Antibody Fv variants against a bacterial DM2 domain-containing protein

Target, a DM2 domain-containing protein: MAAKKKSRKSAAKKKGGAKRKPNAAFMKPMQPSAALGAVIGGNPMPRTEVTKKIWGYIKRNGLQDSKNRRMINADDKLKEVFGGKRQVSMFEMTKLVNKHLK

Starting Fv, numbered sequentially along each chain: VH: QVQLVQSGAEVKKPGSSVKVSCKASGYSILQSAINWVRQAPGQGLEYLGIIAALFDFTNYNEKFKGRVTITADKSTSTAYMELSSLRSEDTAVYYCARALLSITSDDYGFDVWGQGTMVTVSS VL: DVVMTQSPLSLPVTLGQPASISCRSSQSLVYTNGINLLYWFQQRPGQSPRRLIYQASNRSSGVPDRFSGSGSGTDFTLKISRVEAEDVGVYYCMQDLYDPDTFGQGTKLEIK

Structure prediction before any mutation:
Amino acid sequence: MAAKKKSRKSAAKKKGGAKRKPNAAFMKPMQPSAALGAVIGGNPMPRTEVTKKIWGYIKRNGLQDSKNRRMINADDKLKEVFGGKRQVSMFEMTKLVNKHLK
Amino acid sequence: QVQLVQSGAEVKKPGSSVKVSCKASGYSILQSAINWVRQAPGQGLEYLGIIAALFDFTNYNEKFKGRVTITADKSTSTAYMELSSLRSEDTAVYYCARALLSITSDDYGFDVWGQGTMVTVSS
Amino acid sequence: DVVMTQSPLSLPVTLGQPASISCRSSQSLVYTNGINLLYWFQQRPGQSPRRLIYQASNRSSGVPDRFSGSGSGTDFTLKISRVEAEDVGVYYCMQDLYDPDTFGQGTKLEIK
């Protein structure tokens, strides 16, 4: 019997110990396009922050597909980011969103 | 270098819970989702669910409704799968497998598997 | 749930000969971009599954070119052009378009 469970919020936990080697390219602030900025704001930010903000937008606006929760049904703003597609997977979204960062 | 390393085998009694860990090594767990799959002895593969830790996203196979919980600890790059109210038919090898959140490639699902964790449920 | 049906379930093959495994889904696996979300895995005795093919026809890194995947929609095939001793194991197809992900029942390949 399969069970559907709601996401639980994870407490963000600071890394312990000395760190000096976070992936610098991964943490580099990136500039959103106008289309992406309409969804998450236009200030430069790292890819991880972009991903968190766009997912927050998706949850607040109820854009996850009810039959496959890994799929996103774009509203008008996200459709611009998704290259005109009305539905994309969370994995495809990562690639499409990257095209809107420089 | 990229590995998923799982916790060791467990023997459990019916009605109890088990929590299996899956540590991402050689990359950050924030760069992927982690799928969970099990295989009963002599049987095929069965999907349990997924976590994408960066998104605080989980999704479960409804077959396991109310019994499976998938979590992650970002600071240790470790995902966990907990299965409660264990029954004898839950005896299986439990695997984690990653789906990379790639920004350049369409190659993202099930590319790296953990070594498996045998969970035996017996009286 | 999408039902994945493999044929044959048992496949004895002579070394050096070709092998072919069929996988049929109860729903079309064509995604919005024309990509088929169909995977092939190999599980050698005592080992974890290993991905061979992603998106119906793309070989994973490190997979020998004697393995190929083909098909579209509901009908898919894994071919091994010349079977080697190391190919012994169980082969699974899996769909990743519909929730939950589902696997075929497996095809056990043996050297006869």

All structures and changes in binding were predicted by computation, and none was measured in the lab.

1. The variant with valine in place of light-chain Leu97 was predicted to bind the target about as well as the starting design, which remained the incumbent. This CDR-L3 residue hydrogen-bonded to target Asn68 through its backbone, and valine did the same. The pose shifted and added backbone bonds nearby, but the length of the side chain appeared to matter little.

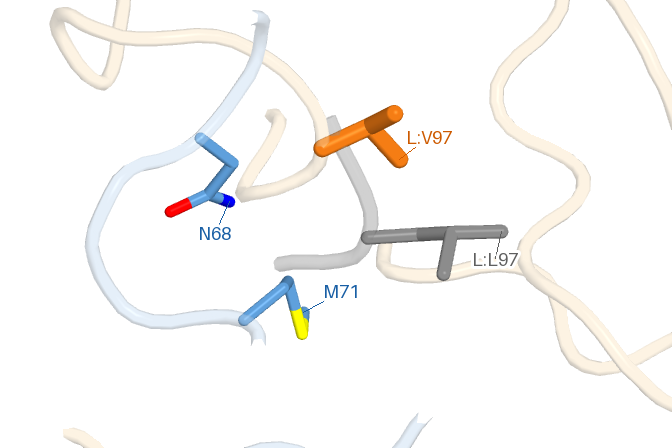
Valine (orange) in place of light-chain Leu97 (gray), with target Asn68 and Met71 (blue). In every panel, a dashed line is a polar contact in that particular model; the text counts only contacts that most of the models share.

2. The variant with methionine in place of heavy-chain Ile103 looked, as modelled, like neither a better nor a worse binder than the incumbent, and was not kept. Both residues lay against target Arg47 and Asn98 from CDR-H3, and methionine added a backbone hydrogen bond to Asn98 in a shifted pose. Either hydrophobic side chain seemed adequate for this helical surface.

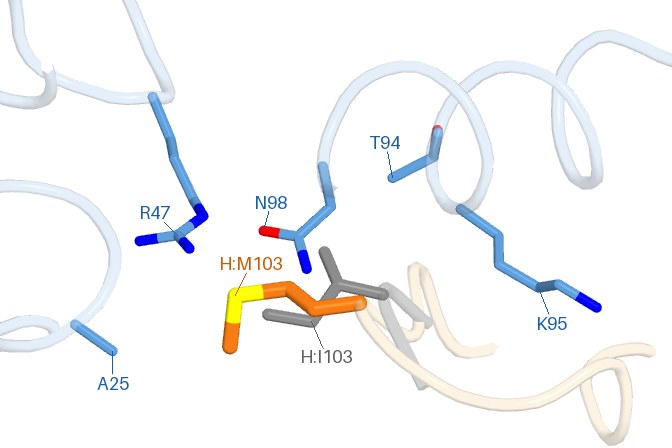
Methionine in place of heavy-chain Ile103, with target Arg47, Thr94, Lys95 and Asn98.

3. With glutamate in place of heavy-chain Asp56, predicted binding was essentially unaffected, and the incumbent stayed. The CDR-H2 aspartate only grazed target Lys59, and glutamate made no lasting contact. Keeping the same charge at the edge of the interface probably left little to gain or lose.

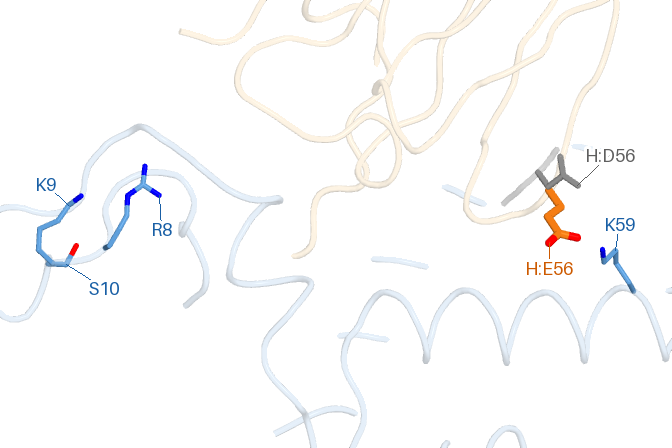
Glutamate in place of heavy-chain Asp56, with target Arg8, Lys9, Ser10 and Lys59.

4. The variant with histidine in place of light-chain Tyr98 was predicted to be a far better binder than the incumbent, and replaced it. Both CDR-L3 rings merely brushed target Asn68 and Arg70, so direct contacts did not explain the gain. The pose shifted, and the backbone of heavy-chain Thr58 gained a hydrogen bond to target Arg69. The smaller ring may have let the Fv settle better against this target loop.

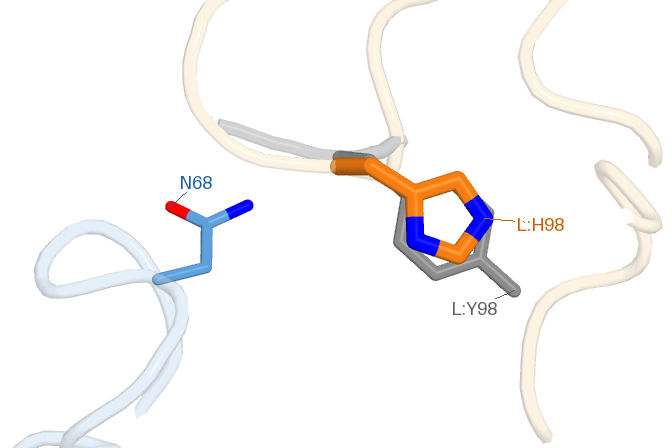
Histidine in place of light-chain Tyr98, with target Asn68.

5. The variant with phenylalanine in place of heavy-chain Leu101 looked like a better binder in the prediction, and became the incumbent. Leucine at this CDR-H3 position touched only target Phe91, whereas phenylalanine also reached Met90 and Thr94. The broad aromatic ring probably covered more of this largely nonpolar helical patch.

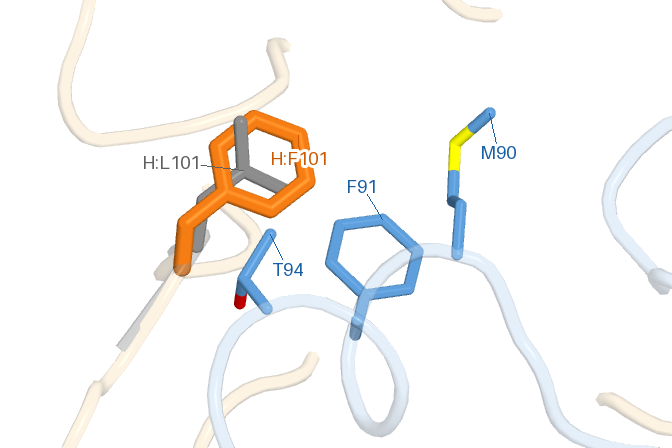
Phenylalanine in place of heavy-chain Leu101, with target Met90, Phe91 and Thr94.

6. With methionine in place of heavy-chain Phe110, computed binding stayed about the same, and the mutation was dropped. Neither CDR-H3 residue made a consistent contact with the target. The pose moved, breaking the hydrogen bonds from heavy-chain Thr58 and Asn59 to target Arg69 and the salt bridge from light-chain Asp96 to target Arg70. The level result suggested that these bonds were not essential.

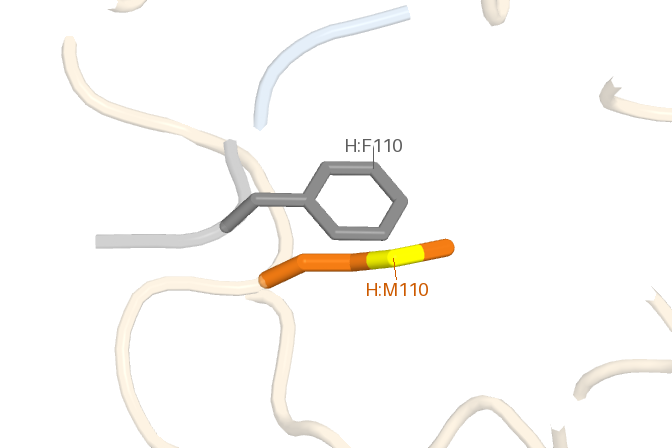
Methionine in place of heavy-chain Phe110, with no target residue near enough to show.

7. The variant with isoleucine in place of heavy-chain Phe101 and glutamine in place of heavy-chain Asp106 was predicted to be a far worse binder than the incumbent, and was discarded. Isoleucine still touched target Phe91 but lost Met90 and Thr94, while neutral glutamine gave up the salt bridge to target Lys95. In the shifted pose, heavy-chain Ala99 and Tyr108 also left Phe91, although heavy-chain Asp107 moved against it. Lost packing and lost charge pairing may both have contributed, and their shares could not be separated.

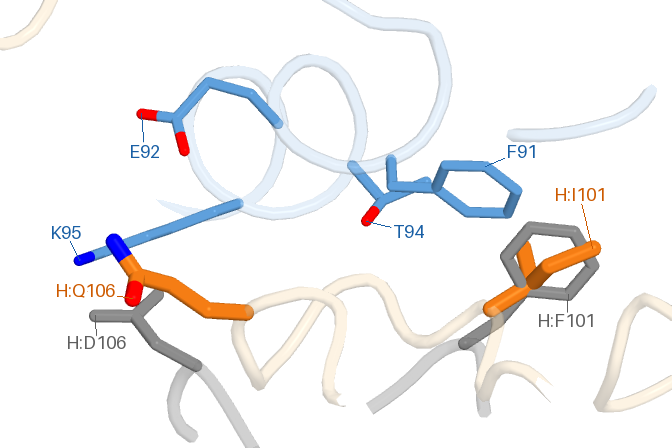
Isoleucine and glutamine in place of heavy-chain Phe101 and Asp106, with the earlier binder overlaid on the new pose beside target Phe91, Glu92, Thr94 and Lys95.

8. The variant with methionine in place of heavy-chain Ser102 looked like a worse binder when modelled, so the incumbent stood. The CDR-H3 serine had only skimmed target Phe91, Thr94 and Lys95. Methionine formed a hydrogen bond between its backbone and that of Lys95, and other heavy-chain residues gained contacts with target Phe26 and Thr48. These added contacts did not account for the decline.

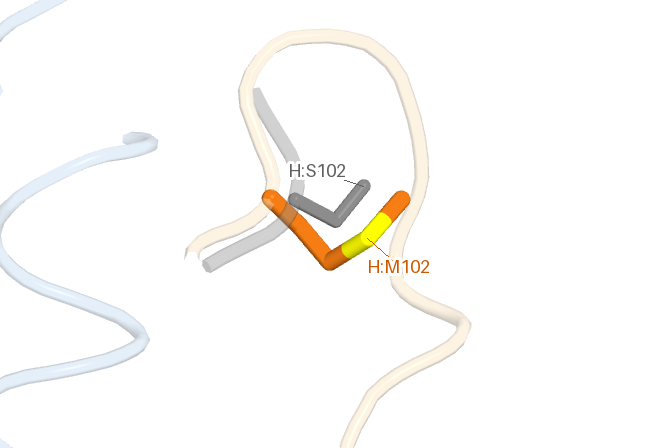
Methionine in place of heavy-chain Ser102, with no target residue near enough to show.

9. With lysine in place of heavy-chain Gln31, predicted binding hardly changed, and glutamine was retained. In CDR-H1, glutamine lightly touched target Asn23 and Phe26, and lysine just reached Pro22 and Asn23, so the position seemed peripheral. The bonds from heavy-chain Thr58 and Asn59 to target Arg69 again disappeared without evident cost.

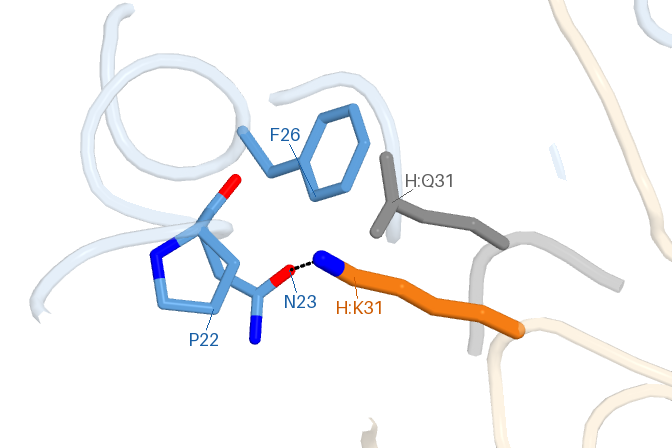
Lysine in place of heavy-chain Gln31, with target Pro22, Asn23 and Phe26.

10. The variant with proline in place of heavy-chain Ala53 and serine in place of light-chain Thr32 was computed to be a better binder than the incumbent, and both mutations were carried forward. Neither alanine nor proline in CDR-H2 held a contact with the target. In CDR-L1, threonine grazed target Lys85, Gln87 and Glu92, and serine only Lys85 and Glu92. Elsewhere, heavy-chain Gln31 settled against target Phe26. Proline may have stiffened its loop, but the contacts offered little explanation and neither mutation was tested alone.

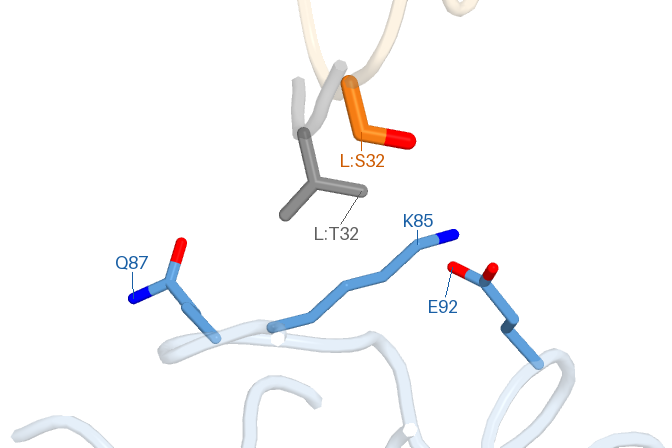
Serine in place of light-chain Thr32, with target Lys85, Gln87 and Glu92.

11. The variant with valine in place of heavy-chain Ala99 looked like a worse binder than the incumbent in the prediction, and was set aside. Both CDR-H3 residues sat against target Phe91. Despite new light-chain contacts with target Lys85 and Gln87, heavy-chain Phe101 lost target Met90 and heavy-chain Ile103 lost target Arg47. The branched side chain may have nudged CDR-H3 out of a close fit.

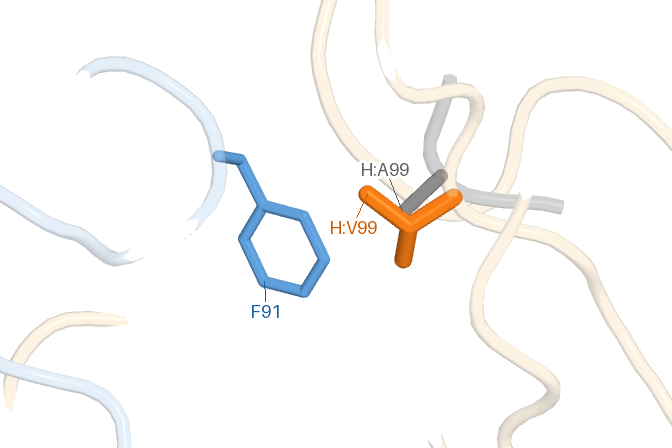
Valine in place of heavy-chain Ala99, with target Phe91.

12. With tryptophan in place of heavy-chain Ala99, predicted binding suffered badly, and alanine stayed. Tryptophan still touched target Phe91, but heavy-chain Tyr108 lost its contact with that ring, and heavy-chain Gln31 left target Phe26. Taken with the valine result, this suggested a tight space in which the penalty grew with side-chain size.

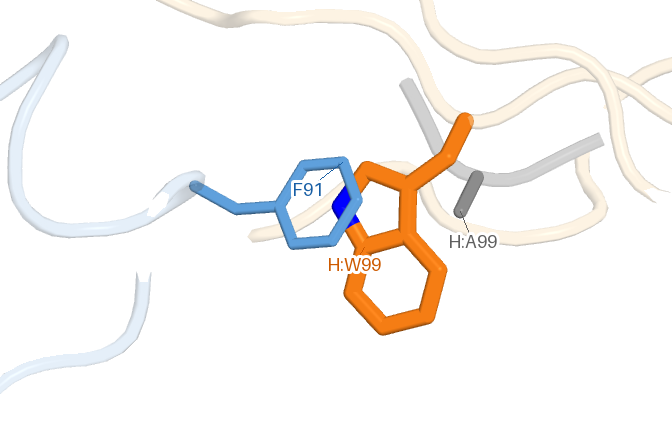
Tryptophan in place of heavy-chain Ala99, with target Phe91.

13. The variant with aspartate in place of heavy-chain Tyr108 looked, as modelled, like a worse binder than the incumbent, and was not kept. The CDR-H3 tyrosine had rested against target Phe91, whereas aspartate found no stable partner. The pose shifted, and heavy-chain Asp106 lost its salt bridge to target Lys95. A short, charged side chain was probably a poor substitute for a ring beside Phe91.

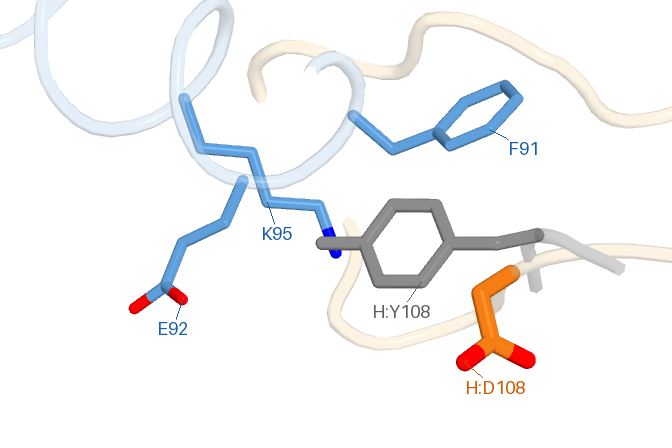
Aspartate in place of heavy-chain Tyr108, with target Phe91, Glu92 and Lys95.

14. The variant with leucine in place of heavy-chain Phe101 was predicted to bind the target less well than the incumbent, which kept its phenylalanine. The reversal preserved contact with target Phe91 but gave up Met90 and Thr94. It mirrored variant 5 and supported the inference that the ring's wider coverage mattered.

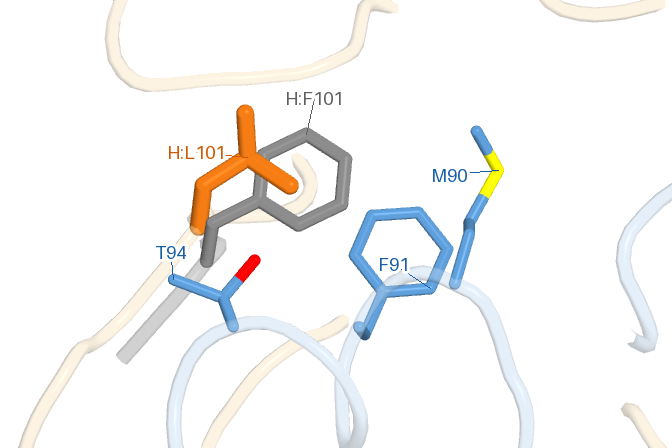
Leucine in place of heavy-chain Phe101, with target Met90, Phe91 and Thr94.

15. With glutamine in place of light-chain Asp99, computed binding suffered, and the mutation was dropped. Glutamine kept this CDR-L3 position against target Asn68 and added a hydrogen bond to it. However, heavy-chain Asn59 lost its bond to target Arg69, heavy-chain Ile103 left target Arg47, and light-chain Tyr31 lost its packing against target Glu92. Those losses, or the removal of a negative charge beside a basic target loop, may have outweighed the new bond.

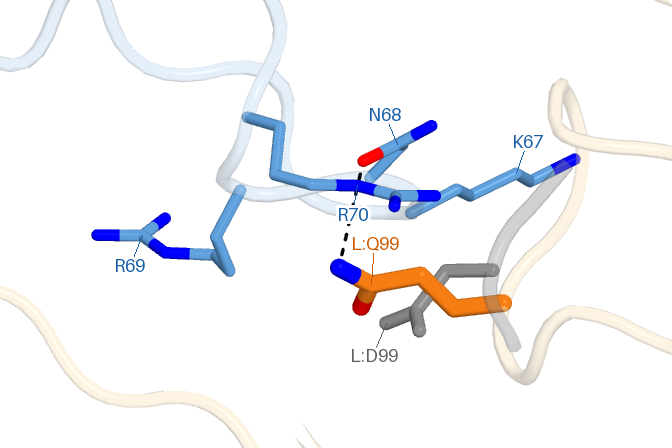
Glutamine in place of light-chain Asp99, with target Lys67, Asn68, Arg69 and Arg70.

The best design overall was variant 10, which differed from the start by heavy-chain Pro53 and Phe101 and light-chain Ser32 and His98. It was predicted to bind far better than the start, and its interface was modelled with confidence.

Its sequence was: VH: QVQLVQSGAEVKKPGSSVKVSCKASGYSILQSAINWVRQAPGQGLEYLGIIAPLFDFTNYNEKFKGRVTITADKSTSTAYMELSSLRSEDTAVYYCARALFSITSDDYGFDVWGQGTMVTVSS VL: DVVMTQSPLSLPVTLGQPASISCRSSQSLVYSNGINLLYWFQQRPGQSPRRLIYQASNRSSGVPDRFSGSGSGTDFTLKISRVEAEDVGVYYCMQDLHDPDTFGQGTKLEIK

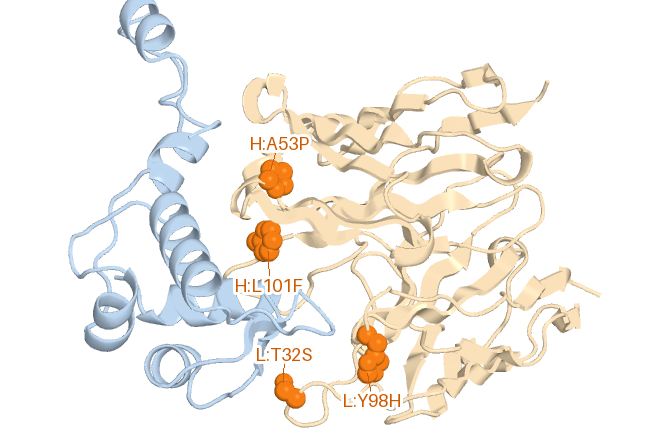
The whole final complex, with the target in pale blue, the Fv in pale orange and the side chains that differ from the start as orange spheres.

The predictions favored a close, nonpolar fit around target Phe91. On the heavy chain, that meant phenylalanine at 101 to reach target Met90 and Thr94 as well, a tyrosine ring at 108 and a small alanine at 99. Heavy-chain Leu54, Phe55 and Phe57 covered the neighboring surface around target Thr51, Trp55 and Met90, and light-chain Tyr31 bonded to target Ser89 and Glu92, although none of these four was varied.

Acidic side chains met the target's basic residues, with heavy-chain Asp106 at Lys95 and light-chain Asp96 and Asp101 at Arg70, though none of the three was mutated alone. Beside target Asn68, the predictions preferred histidine to tyrosine at light-chain 98 by a wide margin, and aspartate to glutamine at light-chain 99. Heavy-chain Pro53 and light-chain Ser32 were favored as a pair. The changes to avoid, on predicted binding, were added bulk at heavy-chain 99, methionine at heavy-chain 102, an aliphatic side chain at heavy-chain 101 and aspartate at heavy-chain 108.